# Designing a nanobody against a DUF5348 domain

How do you grip a protein surface where acidic and basic side chains sit alongside tryptophan and methionine? Charged groups need polar partners or water, while nonpolar ones favor being covered, and a binder has to accommodate both. That is the problem posed by this site on a DUF5348 domain-containing protein from Clostridia, approached here with a 119-residue nanobody.

Target sequence: MEYKEGRLGYNRKNDRYGLLVTDLWEIDGFSCGNRLQVEINGEWVDTHMEMDWSTGKGIWYLTGTDLKGSALENKRVRVLRDR

Starting nanobody: QVQLVESGGGLVQAGGSLRLSCAASGSLGDIIAMGWYRQAPGKQRELVAAIASGGDTGYADSVKGRFTISRDNAKNTVYLQMNSLKPGDTAVYYCNLIDEDEYGEYNYWGQGTQVTVSS

Backbone model:
């Protein structure tokens, strides 16, 4: 299993958080239900990108974490890639 | 200043369909979300469906699989296709738009359109 590792960044072109690798968009935006891992306190945590509608607008967050909205910016993440 | 104009409501028999439309006009900033809320007599207003600027959608559990929200970005118009309608869907449906500019976030509401589902 191979991972693509980088950082989350907000992509203004599609209003999603995507995967930046060396300042280039490897993934231009995660959709709801997309699986990834996020580094928290030195450990990789399995999570999903999701959208929270409780405030009447869509706010991106990572399930099972405290990371929501602008707190996602620049977080270390990785995705499992086949080939 | 933004105006939301709703259309498509009415009376329909249970099992029927309706399509709601909401067109936004005026001095729009960057649209964050558009959506539909509903309020039945004696109940609180609830989110029915919403679509984010990037295209992701959210639905109330009670309407999943029956309602579909879509947006025409060129016309700043949001649609709600309501299929398999039930008497419990009877409510006033309100269009909602949230935008932002350099000064902040703004929340806009339509005046509402009545949907009545007869048994």
């Amino acid at each position: 299993m191979e991972y693509k590792e980088g950082r989350l960044g907000y992509n203004r072109k599609n209003d999603r958080y995507g995967l930046l690798v060396t300042d280039l968009w490897e993934i231009d935006g995660f959709s709801c239900g997309n699986r990834l891992q996020v580094e928290i306190n030195g450990e990789w945590v399995d999570t999903h990108m999701e959208m929270d509608w409780s405030t009447g607008k869509g706010i991106w967050y990572l399930t099972g974490t405290d990371l929501k909205g602008s707190a996602l910016e620049n977080k270390r993440v990785r995705v499992l890639r086949d080939r | 200043q933004v105006q939301l104009v709703e259309s498509g409501g009415g009376l329909v028999q249970a099992g029927g369909s309706l399509r709601l439309s909401c067109a936004a006009s005026g001095s729009l900033g960057d649209i964050i979300a558009m959506g539909w809320y509903r309020q039945a007599p004696g109940k609180q207003r609830e989110l029915v469906a919403a679509i984010a600027s990037g295209g992701d959608t959210g639905y109330a559990d009670s309407v999943k699989g029956r309602f579909t929200i879509s947006r025409d970005n060129a016309k700043n118009t949001v649609y709600l296709q309501m299929n398999s309608l039930k008497p419990g869907d009877t409510a006033v449906y309100y269009c909602n738009l949230i935008d932002e500019d350099e000064y902040g976030e703004y929340n806009y509401w339509g005046q509402g359109t009545q949907v009545t589902v007869s048994s």

Structures and gains or losses in binding are all computed here, not measured. Residues are numbered sequentially along each chain, without an antibody numbering scheme.

At the start, the nanobody's CDR2 loop meets the target's Asp15, Arg16, Cys32, Met51, Trp53 and Trp60. CDR1 touches target Trp53 and Lys57, and CDR3 also reaches Lys57. Every mutation is made in the nanobody, on the running best.

## 1. What does glycine 54 to serine do?

Result: The variant is a far better predicted binder and becomes the running best. In CDR2, Gly54 offers a backbone hydrogen bond to target Arg16, whereas Ser54 rests against both Asp15 and Arg16. Binder Ile32 loosens its contact with target Lys57. A small polar side chain may fill space that glycine leaves empty.

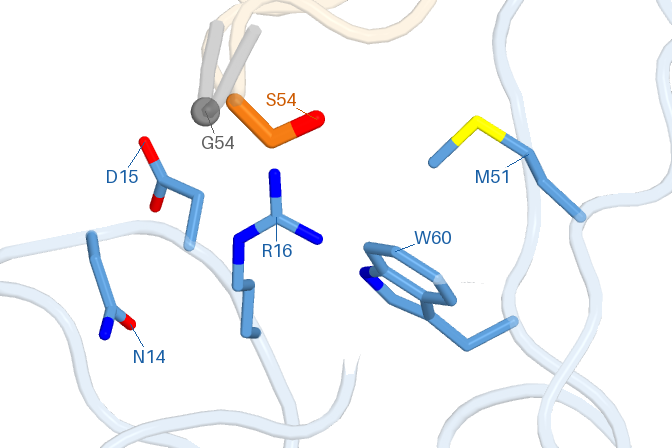
Glycine 54 to serine near target Asp15 and Arg16, with the old residue in gray, the new in orange and target residues in blue. Throughout, dashed lines are the polar contacts of just the one model drawn; only those that persist from model to model count as bonds in the text.

## 2. How about serine 54 to asparagine?

Result: This is a far poorer predicted binder. Serine's fit against target Asp15 and Arg16 gives way to a model with no reliable placement. Asparagine is also polar, so its extra size may be the trouble.

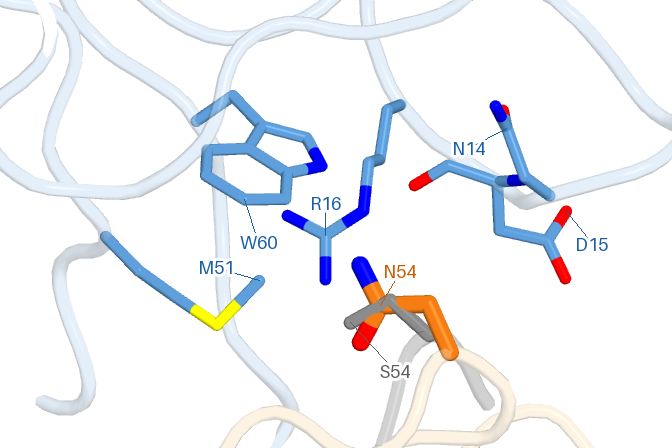
Serine 54 to asparagine, overlaid on the earlier pose near target Asp15 and Arg16.

## 3. Does isoleucine 32 to valine matter?

Result: The mutation makes a far poorer predicted binder. Ile32, in CDR1, only grazes target Lys57, yet the valine variant cannot be docked with confidence. Such a faint contact does not explain the drop.

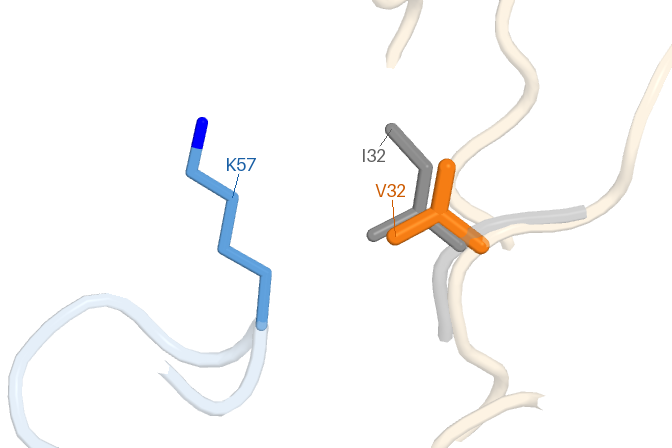
Isoleucine 32 to valine, overlaid on the earlier pose beside target Lys57.

## 4. What follows from serine 54 to glutamate?

Result: A far poorer predicted binder emerges, with no dependable pose. Glutamate could in principle pair with target Arg16, but serine also lies against the acidic Asp15. As with asparagine, crowding is plausible, perhaps compounded by charge repulsion.

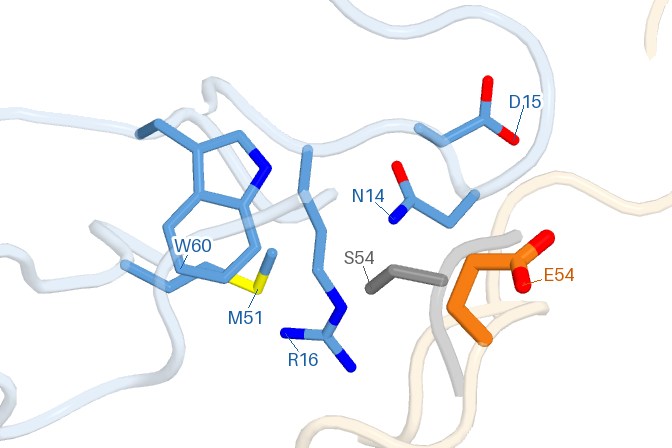
Serine 54 to glutamate near target Asp15 and Arg16.

## 5. What happens with alanine 33 to proline?

Result: The proline variant is a far poorer predicted binder. Ala33 in CDR1 sits against target Lys57, and after the swap the complex is uncertain. Proline restricts the backbone and removes its amide hydrogen, which may distort the loop.

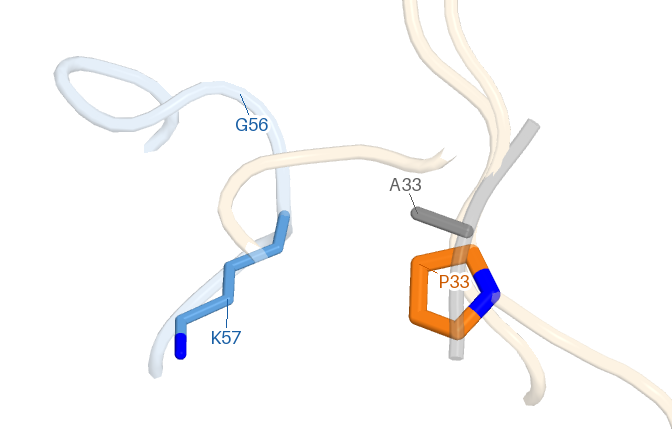
Alanine 33 to proline, overlaid on the earlier pose near target Gly56 and Lys57.

## 6. How does serine 53 to phenylalanine fare?

Result: It yields a far poorer predicted binder. Ser53 in CDR2 hydrogen-bonds to target Asp15, which a phenyl ring cannot do, and no convincing pose remains. In this sequence context, the ring apparently offers nothing to compensate.

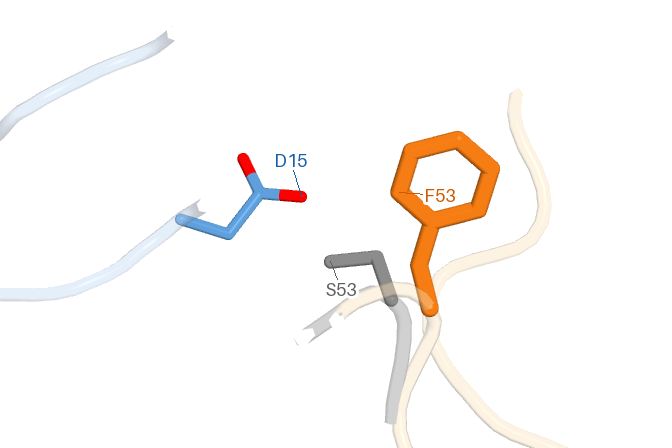
Serine 53 to phenylalanine beside target Asp15.

## 7. What comes of isoleucine 51 to glycine?

Result: The variant is about as good a predicted binder as the running best, which stays unchanged. Either residue at this CDR2 position merely brushes target Trp53, so the side chain seems to add little to the interface.

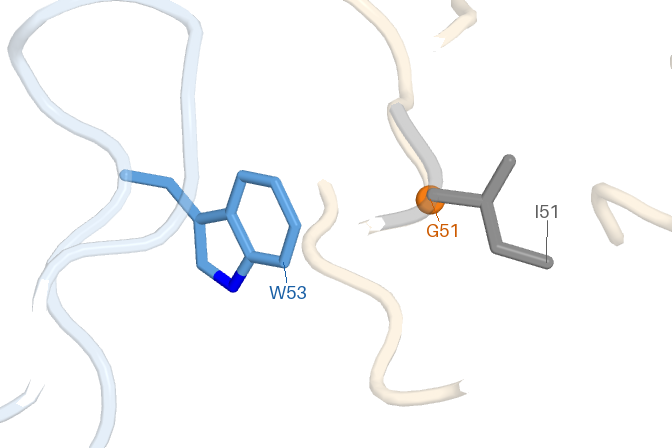
Isoleucine 51 to glycine near target Trp53.

## 8. What about threonine 57 to isoleucine with glycine 58 to leucine?

Result: Together they make a far poorer predicted binder. Beforehand, binder Thr57 forms a backbone hydrogen bond to target Trp53, and Gly58 just reaches the same residue. With both replaced, the placement is unreliable. The aliphatic pair may disturb this end of CDR2, but their effects cannot be separated.

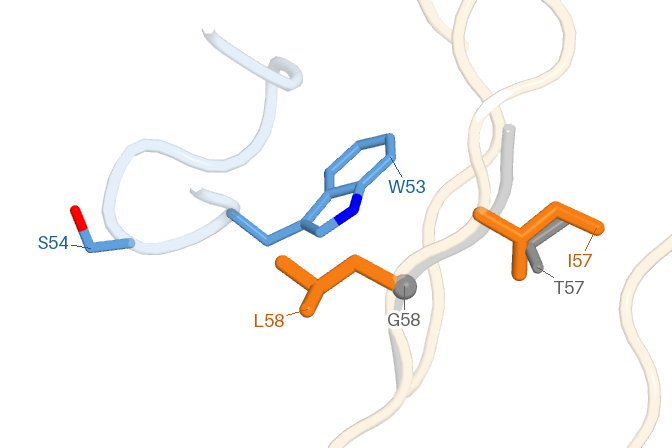
Threonine 57 to isoleucine and glycine 58 to leucine, overlaid on the earlier pose near target Trp53 and Ser54.

## 9. Where does serine 53 to asparagine lead?

Result: It leads to a poorer predicted binder. Asn53 still touches target Asp15 but lacks serine's hydrogen bond. Its amide may be badly positioned to donate one, giving up a polar interaction with no offsetting gain.

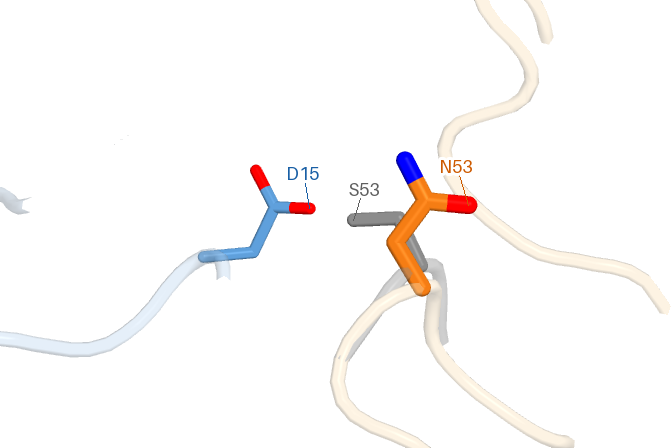
Serine 53 to asparagine beside target Asp15.

## 10. What is the effect of aspartate 56 to tyrosine?

Result: This variant is a poorer predicted binder. Asp56 in CDR2 forms a salt bridge with target Arg16 and lies against Met51 and Trp60. Tyrosine keeps those neighbors and hydrogen-bonds to Arg16 and the Asn14 backbone, but loses the charge pairing.

Elsewhere, binder Ile32, Leu47 and Ile98 gain contacts, while Ala52, Ser53 and Ser54 lose some, including the hydrogen bond to target Asp15. The salt bridge and original CDR2 fit appear to be worth more than the additions.

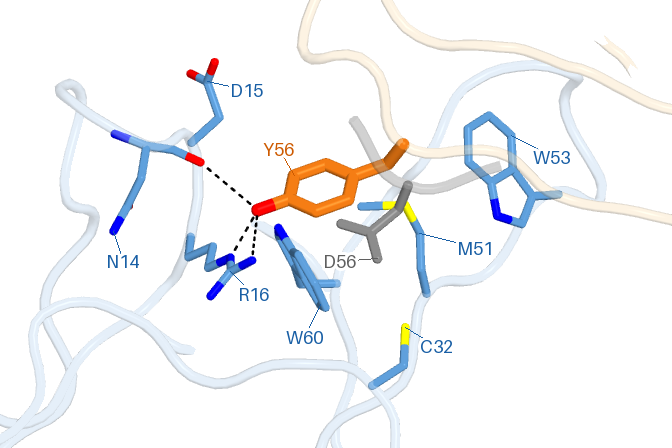
Aspartate 56 to tyrosine among target Asn14, Arg16, Met51 and Trp60.

## 11. How do serine 54 to leucine and aspartate 56 to serine combine?

Result: The double mutant is a far poorer predicted binder, without a trustworthy pose. It adds bulk beside target Asp15 and Arg16 and removes the acid that pairs with Arg16. Earlier trials make both changes suspect, though this one isolates neither.

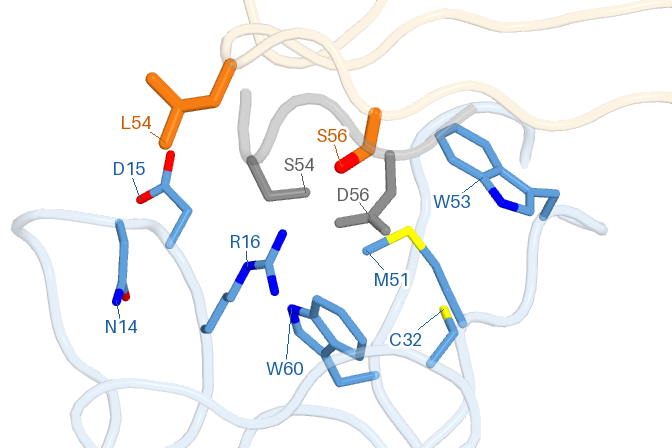
Serine 54 to leucine and aspartate 56 to serine near target Asp15, Arg16, Met51 and Trp60.

## 12. What of isoleucine 98 to leucine with glutamate 100 to asparagine?

Result: This CDR3 pair gives a far poorer predicted binder. In the running best, Ile98 leans on target Lys57 and Glu100 forms a salt bridge with Arg12. Afterward the nanobody shifts: Leu98 skims target Asp28, and Asn100 has no lasting partner. Binder Ala33 and Glu105 also lose their packing against Lys57, and Ser54 against Arg16. Altered shape, lost charge or both could be responsible.

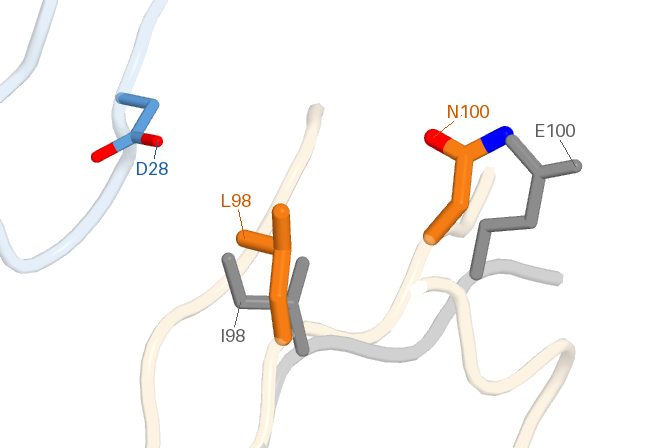
Isoleucine 98 to leucine and glutamate 100 to asparagine near target Asp28, with the old binder overlaid on the new pose.

## 13. What does alanine 33 to threonine change?

Result: The design becomes a better predicted binder and takes over as the running best. Where alanine presses on target Lys57, threonine lightly touches Trp53, Gly56 and Lys57.

Contacts also rearrange around target Asp15. Binder Ile31 now meets it, Ser54 gains a backbone hydrogen bond to it, and Ser53 trades its hydrogen bond for packing. Binder Ala52 loses touch with target Met51. The benefit may come from this resettling of the loops more than from threonine's own contacts.

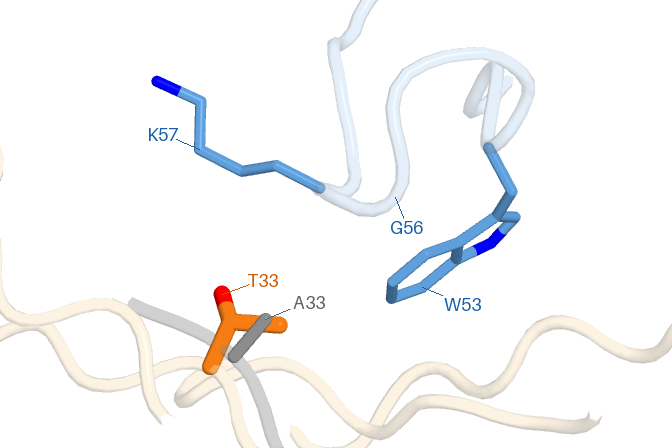
Alanine 33 to threonine near target Trp53, Gly56 and Lys57.

## 14. How does glutamate 100 to tryptophan turn out?

Result: The outcome is a poorer predicted binder. In the current model, Glu100 packs against target Lys57 and forms a salt bridge with it, whereas tryptophan hardly reaches it. Although binder Ala52 regains target Met51, a neutral ring seems a weak substitute for an acid facing lysine.

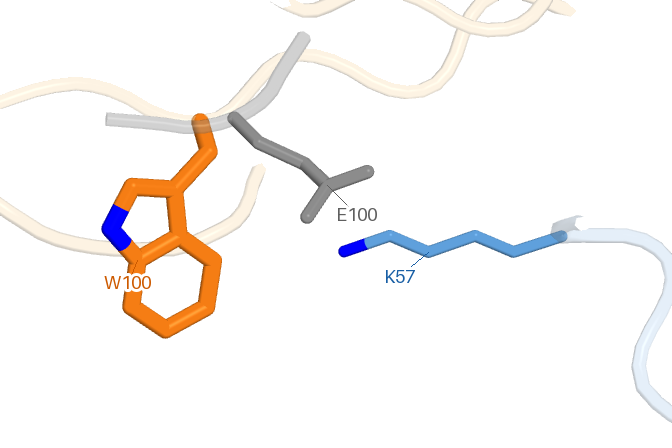
Glutamate 100 to tryptophan beside target Lys57.

## 15. Does tyrosine 106 to aspartate make a difference?

Result: The variant is a comparable predicted binder, and the running best stands. Neither residue at this CDR3 position holds a steady target contact, so the added charge probably has no partner. Binder Thr33 gains packing against target Lys57 as Ile98 loses it, and Ser54 drops its backbone bond to Asp15.

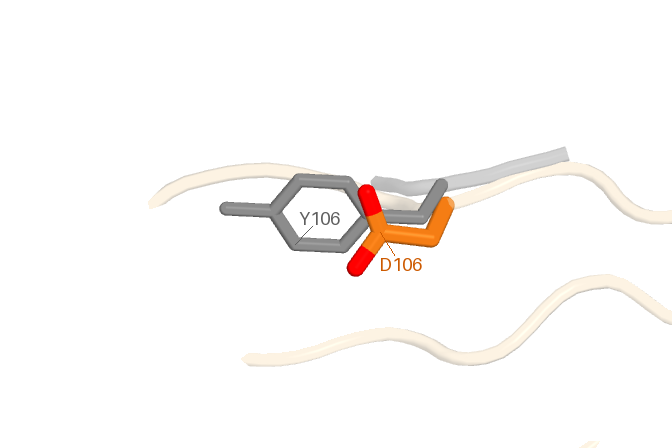
Tyrosine 106 to aspartate, with no target residue close enough to draw.

## 16. What happens with serine 53 to phenylalanine plus glycine 58 to tyrosine?

Result: The pair makes a better predicted binder and becomes the running best. Phe53 packs against target Asp15, as serine did. Tyr58 turns glycine's glancing touch on target Trp53 into real packing, although binder Thr57 loses its backbone hydrogen bond there.

Phenylalanine fared badly in trial 6, but with Thr33 present, Ser53 has no hydrogen bond left to lose. That may ease the swap, and tyrosine against tryptophan is a plausible aromatic gain. Neither mutation is tested alone in this background, so neither can take the credit.

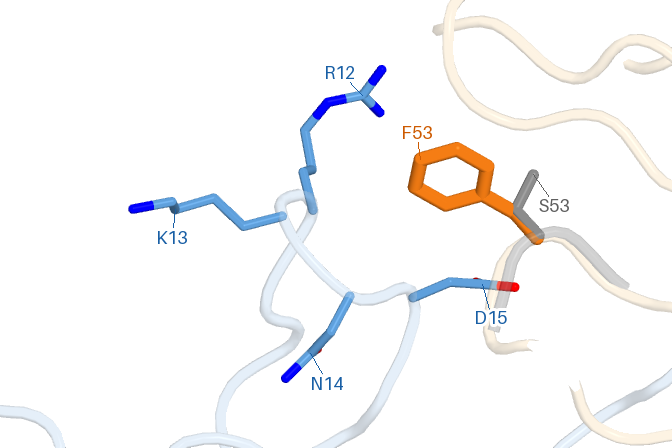
Serine 53 to phenylalanine near target Arg12, Lys13, Asn14 and Asp15.

## The overall best design

The best design carries alanine 33 to threonine, serine 53 to phenylalanine, glycine 54 to serine and glycine 58 to tyrosine. It is a far better predicted binder than the starting nanobody, with a confidently modelled interface.

Final nanobody: QVQLVESGGGLVQAGGSLRLSCAASGSLGDIITMGWYRQAPGKQRELVAAIAFSGDTYYADSVKGRFTISRDNAKNTVYLQMNSLKPGDTAVYYCNLIDEDEYGEYNYWGQGTQVTVSS

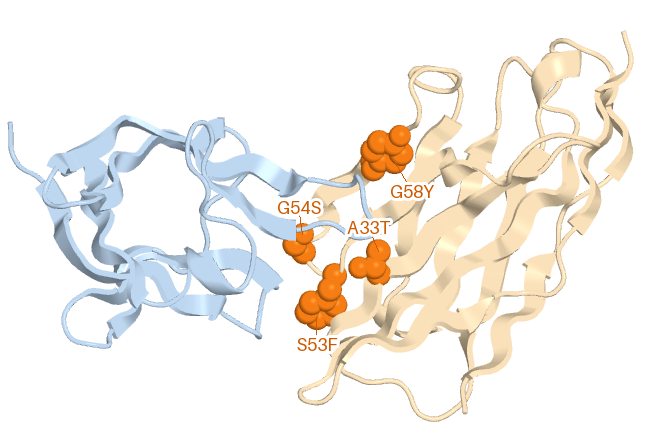
The whole final complex, with the target in pale blue, the binder in pale orange and side chains that differ from the start as orange spheres.

## What does this target want from a binder?

The predictions favor acids facing the target's basic residues: binder Asp56 pairs with Arg16 while touching Met51 and Trp60, and binder Glu100 and Glu105 pair with Lys57. Nonpolar surface completes the interface, with binder Ile98 against target Lys57, and Ala50, Ala52 and Tyr58 against target Trp53.

At binder position 54, they favor a small serine, which ends up packed against target Asp15 and Arg16 with backbone hydrogen bonds to both. Threonine is preferred at 33. Phenylalanine at 53 is supported only in the company of Thr33 and Tyr58.

The models argue against larger residues at 54, proline at 33, valine at 32, and replacing the acids at 56 or 100 with aromatic rings. The combined Ile57 and Leu58 swap is also disfavored, while binder positions 51 and 106 appear tolerant of the substitutions tried.